Biochemist: The target is a (2Fe-2S) ferredoxin domain-containing protein from Bacillota: MVTIWVCVGSSCFLRGAPDVIKAFEEEIERRAPRQVELKGTFCQDLCTMGVTVRIESKVFTAVKPDDVPRLFEEEVVPLIEGGCGRSCGGSLGDS

The starting design is a 66-residue minibinder: PPPIEEKPPIEAKSMDDALRIMREIADEAEREGKKPEEADFDKKGGIKVYIRDGNKLIIYPIKYPN

Predicted structure:
Amino acid sequence: MVTIWVCVGSSCFLRGAPDVIKAFEEEIERRAPRQVELKGTFCQDLCTMGVTVRIESKVFTAVKPDDVPRLFEEEVVPLIEGGCGRSCGGSLGDS
Amino acid sequence: PPPIEEKPPIEAKSMDDALRIMREIADEAEREGKKPEEADFDKKGGIKVYIRDGNKLIIYPIKYPN
Repeated sequence: MVTIWVCVGSSCFLRGAPDVIKAFEEEIERRAPRQVELKGTFCQDLCTMGVTVRIESKVFTAVKPDDVPRLFEEEVVPLIEGGCGRSCGGSLGDS
Repeated sequence: PPPIEEKPPIEAKSMDDALRIMREIADEAEREGKKPEEADFDKKGGIKVYIRDGNKLIIYPIKYPN
């Protein structure tokens, strides 16, 4: 399971986070509906030039909806084929 | 474990409406000194907003037509 985090802080939201979220939802549905989950984070407003997205440990800034298909192909698809789901910590789910 | 309070689901008219409601919940929480932590986007037409209030975690489920 690959987790994609989109910043939904106030600055990122005004700069187009909803459109980025919708673009990711479409790509996930087309390509990997059972292998990818999408979450929002209320991170610091580091989004001075656009929407911040995190895929596993990698951070991408200034992500536009048009970038999503390329980003998914380049960064998500390789993790699906060789990666494991991310289930780090949380409540007692690791047992 | 800290107490968890899950609010009744909020009905939204669309995904765009649900996202707007999520932002409004987060804005009000911040005005009250609470900390928005994360949101889960459910593929079955839902959003769960997680707000930290001291030691308590408050969950706001939002549902919208798929």

How does it sit?

Structural biologist: Its first helix lays L19, M22 and R23 against target F13. Its second strand pairs with the target's backbone at L38 and G40. Every structure and binding outcome here is inferred from predictions, not measured.

Biochemist: Take A to V at position 39 and G to E at position 45. A39 makes a backbone hydrogen bond with target G40; G45 has no lasting contact. Better, worse or a tie?

Structural biologist: Predicted better, so this becomes the parent sequence. V39 keeps the bond and adds packing against target G40 and F42. Valine suits strands and likely explains the gain, though E45, still out of contact, could contribute.

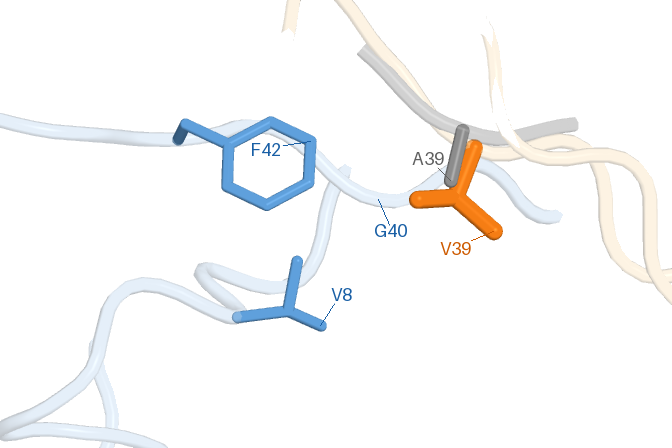
A to V at position 39 near target V8, G40 and F42, with the old side chain gray, the new orange and target residues blue. Only one of the repeated predictions is pictured each time, with dashes for its possible hydrogen bonds; only those that persist from model to model count as bonds in the text.

Biochemist: Next, L to V at position 19 and P to A at position 36. L19 meets target F13 and P18; P36 meets target F42. Stronger or weaker?

Structural biologist: Weaker, as modelled. Both keep their partners, but binder M22 loses target F13. Smaller side chains may fit more loosely, despite new contacts elsewhere.

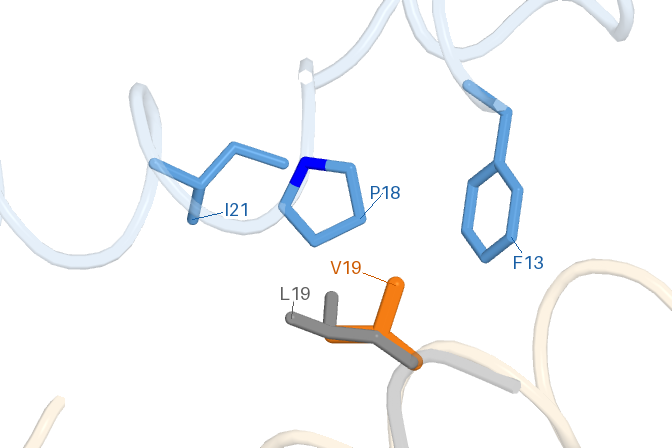
L to V at position 19, with target F13, P18 and I21.

Biochemist: Consider R to L at position 20, E to Y at 37, F to A at 41 and K to R at 43. F41 nestles among target I21, L38, K39 and G40. R20 grazes target F13, E37 target F42, and K43 target E25 and E29. Would I regret ordering it?

Structural biologist: Probably; predicted binding worsens. L20 meets target F13 and R43 forms salt bridges with both glutamates, but A41 retains only target L38. Losing the ring likely outweighs those gains.

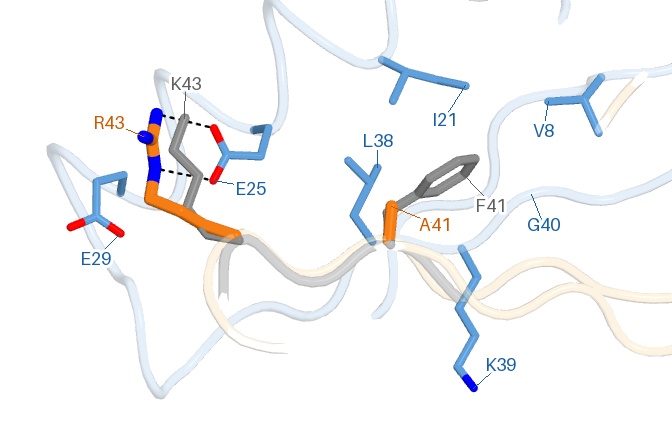
F to A at position 41 and K to R at 43, with target I21, E25, E29 and L38.

Biochemist: Now L to V at position 19, R to K at 23, K to F at 43 and Y to W at 64. R23 hydrogen-bonds to the backbone of target V8 and rests against S10 and F13. L19 and K43 sit as before; Y64 has no stable contact. Is binding impaired?

Structural biologist: Yes, in the prediction. F43 reaches target E25 and L38, but K23 loses the hydrogen bond, a plausible cause. Lysine keeps the charge without arginine's reach.

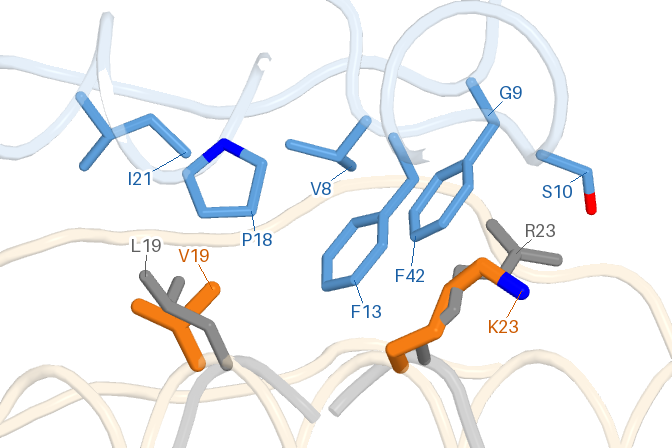
R to K at position 23 and L to V at 19, with target V8, S10, F13 and P18.

Biochemist: Which way does binding move with R to Y at position 23 and V to T at 39, the residues bonded to target V8 and G40?

Structural biologist: Sharply downward, as computed. Y23 touches target V8 without the bond. The more polar T39 keeps its backbone bond but loses its packing, and binder M22 leaves target F13. Each loss may matter.

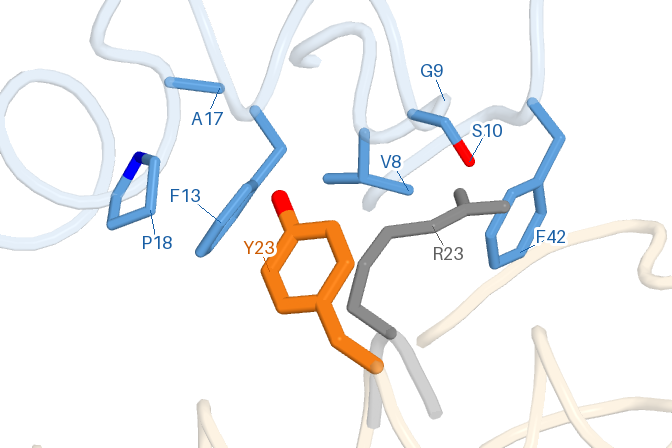
R to Y at position 23, with target V8, F13 and P18.

Biochemist: How would you rate P to F at position 36, beside target F42, with K to H at 43, near the target's glutamates?

Structural biologist: Predicted far worse. F36 adds target V8 and H43 meets target E29, but binder A26 and V39 both lose target F42. The bulky ring may crowd them out.

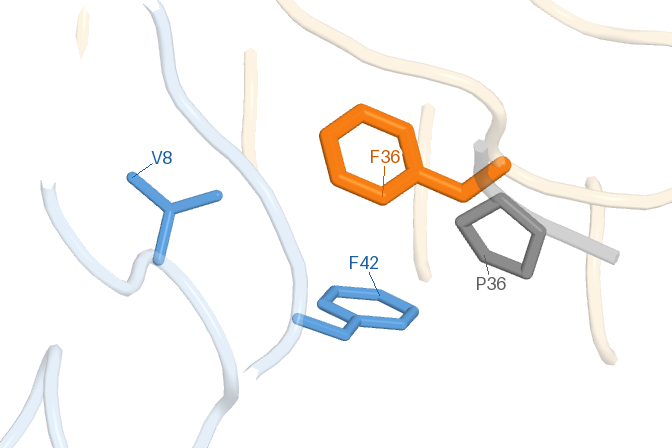
P to F at position 36, with target V8 and F42.

Biochemist: Try E to M at position 37 and E to D at 38. E37 skims target F42; E38 lies against target W5 and forms a salt bridge with K39. Stronger or weaker?

Structural biologist: Weaker, by prediction. M37 stays peripheral. D38 keeps target W5 but loses the bridge, perhaps because it is shorter.

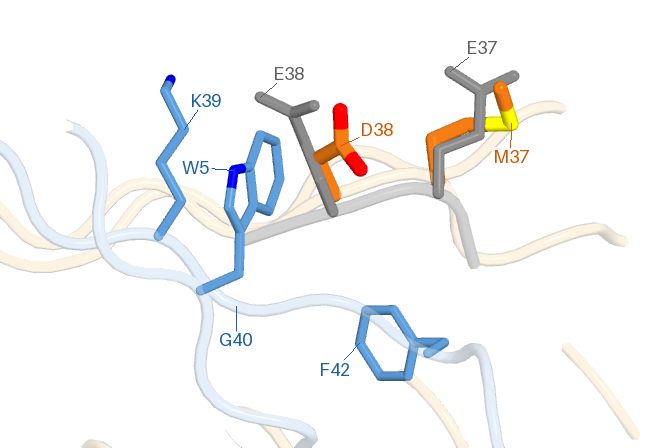
E to D at position 38 and E to M at 37, with target W5, K39 and F42.

Biochemist: Would I regret R to H at position 23 with D to S at 40? R23 bonds to target V8, and D40 pairs with target K39.

Structural biologist: Probably; expected binding falls. H23 keeps only target F13, and S40 just brushes target L38. Both polar links are gone, and either could count.

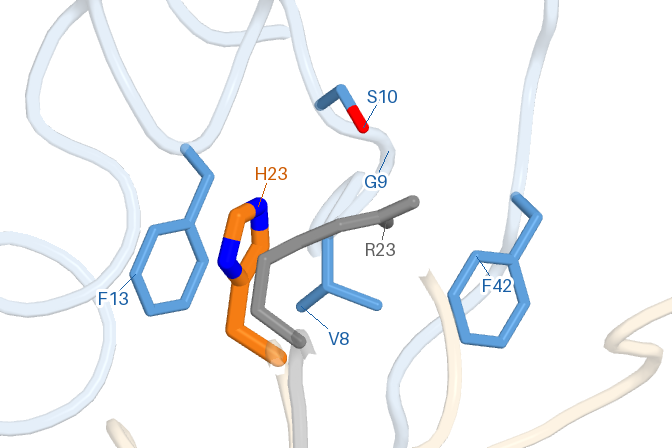
R to H at position 23, with target V8, S10 and F13.

Biochemist: Do R to Q at position 23, P to Y at 36, E to G at 38 and F to P at 41 impair binding? The originals contact target V8, F42, W5 and L38, respectively.

Structural biologist: Severely, in the prediction, and no reliable binding arrangement emerges. Proline lacks the backbone NH used in strand pairing and glycine favors disorder, but neither can be singled out.

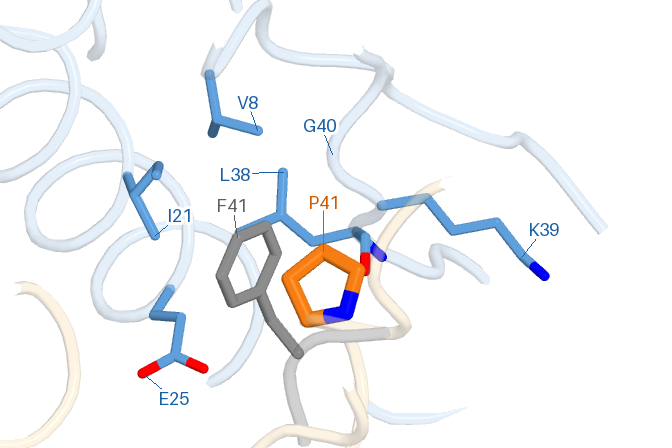
F to P at position 41, overlaid on the parent's pose, with target I21, L38 and G40.

Biochemist: Where do R to V at position 23 and D to Q at 40, again the partners of target V8 and K39, take binding?

Structural biologist: Downward, as modelled. V23 retains target S10 and F13, but its side chain cannot hydrogen-bond. Q40 hardly reaches target K39, and binder M22 loses F13, suggesting a looser fit.

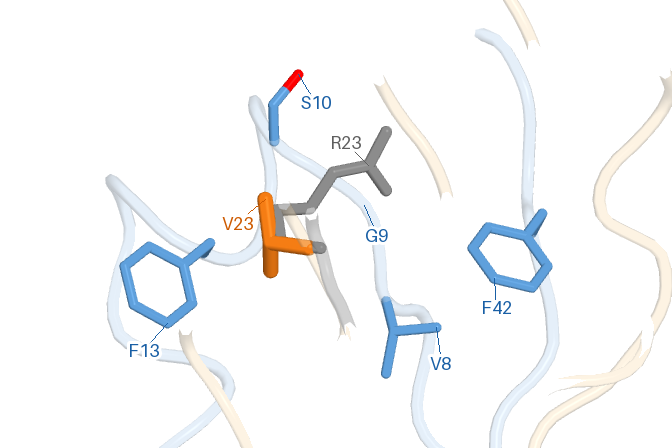
R to V at position 23, with target V8, S10 and F13.

Biochemist: And R to I at position 23 with D to Q at 40, replacing those same partners: better, worse or tied?

Structural biologist: Predicted worse. I23 meets only target F13, and Q40 skims target L38. Hydrophobic bulk apparently cannot make up for the lost polar links.

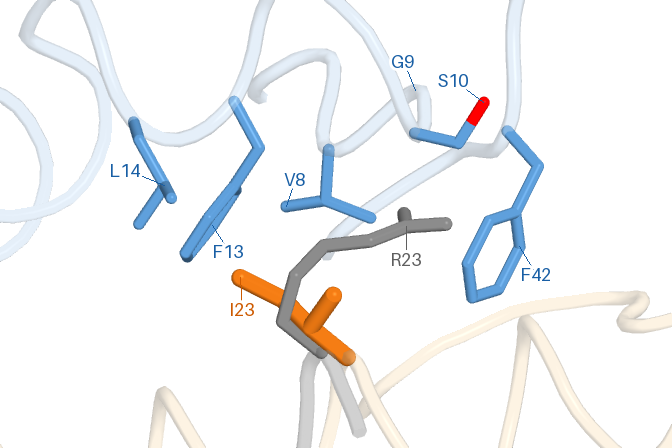
R to I at position 23, with target V8, S10 and F13.

Biochemist: Stronger or weaker with L to V at position 19, against target F13 and P18, and P to L at 36, against target F42?

Structural biologist: Much weaker, as computed. Those contacts persist, but binder V39 loses target F42. This fares worse than pairing V19 with A36, suggesting that position 36 tolerates bulk poorly.

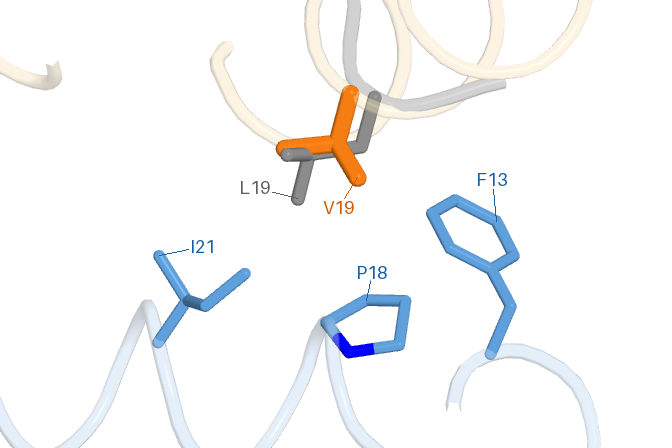
L to V at position 19, with target F13, P18 and I21.

Biochemist: Would I regret R to Q at position 23, by target V8, with F to L at 41, by target I21 and L38?

Structural biologist: Very likely; predicted binding drops steeply, with no trustworthy pose. Altering both helix and strand contacts may leave too little to hold the binder.

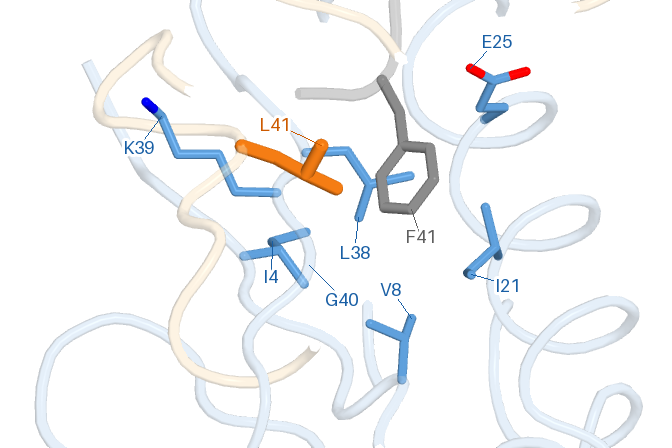
F to L at position 41, overlaid on the parent's pose, with target I21, L38 and K39.

Biochemist: Is binding impaired by E to Y at position 38 and D to T at 40? Both originals pair with target K39, and E38 also touches W5.

Structural biologist: No, it's predicted to improve, giving a new parent sequence. Y38 lies against target W5 and T40 against K39. Aromatic packing and two strand-friendly residues may more than repay the lost salt bridges.

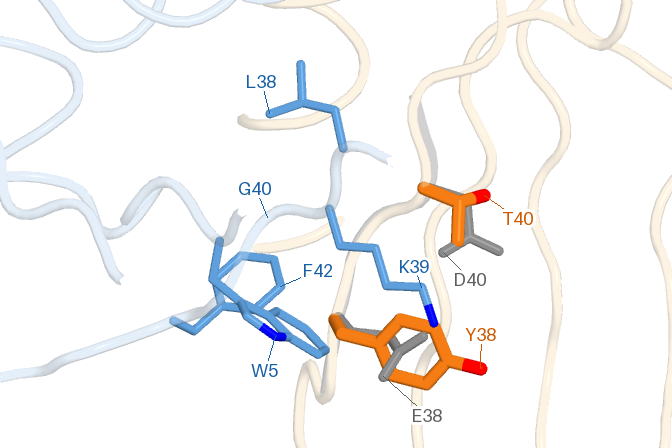
E to Y at position 38 and D to T at 40, with target W5 and K39.

Biochemist: Now L to M at position 19, P to I at 36, E to I at 37 and T to D at 40. L19 touches target F13 and P18, P36 and marginally E37 touch F42, and T40 touches K39. Which direction?

Structural biologist: Far downward, by prediction. Yet M19 adds target I21 and K22, I36 keeps F42, and D40 regains its bridge, while I37 loses touch. The contacts don't explain the drop.

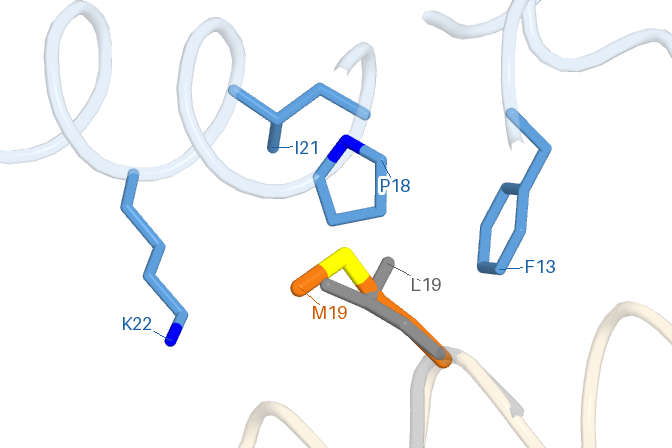
L to M at position 19, with target F13, P18, I21 and K22.

Biochemist: Your verdict on D to Y at position 16, the salt-bridge partner of target K22, with R to K at 23, which bonds to target V8?

Structural biologist: Predicted far worse. Y16 meets target P18 and hydrogen-bonds to D19, but both original links vanish, probably loosening the helix's hold.

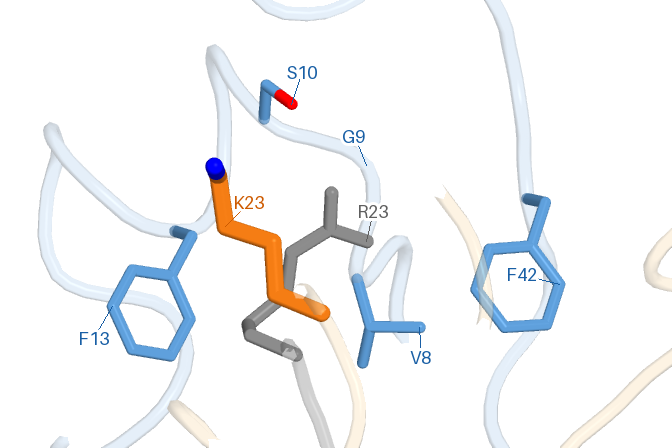
D to Y at position 16 is not drawn in this view of R to K at position 23, with target V8, S10 and F13.

Biochemist: Take P to G at position 1, I to P at 4, E to R at 24 and D to N at 42. Only D42 reaches the target, grazing E25. Stronger or weaker?

Structural biologist: Stronger, as modelled, so all four carry forward. N42 still only grazes target E25, and the others stay clear. Removing negative charge near that glutamate might help, but the contacts offer no clear explanation.

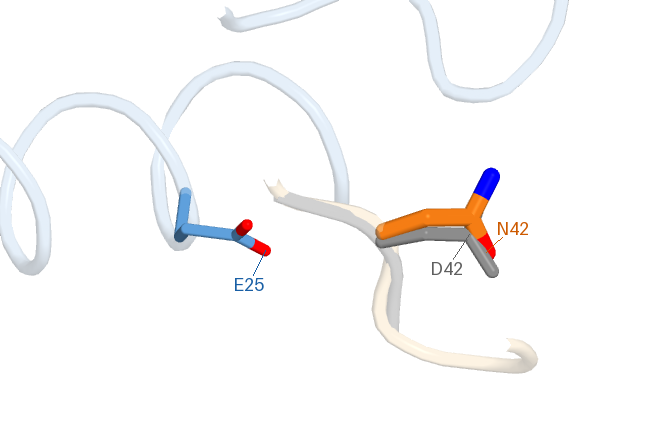
D to N at position 42, with target E25.

Biochemist: Which design is best overall?

Structural biologist: That one, predicted to bind far better than the start, with a confidently modelled interface: GPPPEEKPPIEAKSMDDALRIMRRIADEAEREGKKPEYVTFNKKEGIKVYIRDGNKLIIYPIKYPN

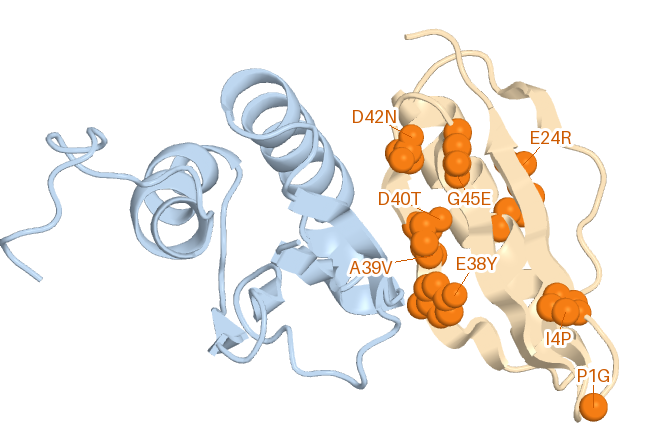
The final complex, target pale blue and binder pale orange, with side chains differing from the start as orange spheres.

Biochemist: So what does this target want?

Structural biologist: Substitutions always came in groups, so individual roles are inferred. On the binder's helix, the predictions favor D16 opposite target K22, hydrophobic L19 and M22 against target F13, and arginine at 23 to reach the backbone of target V8.

Along the strand, they favor compact P36 and branched V39 around target F42, aromatic Y38 on target W5, T40 beside target K39, and F41's ring against target I21 and L38. Beyond it, binder K43 pairs with target E29.

They disfavor replacing R23, shrinking L19 or F41, enlarging P36 and disrupting the strand pairing. Extra contacts or salt bridges alone don't ensure better predicted binding.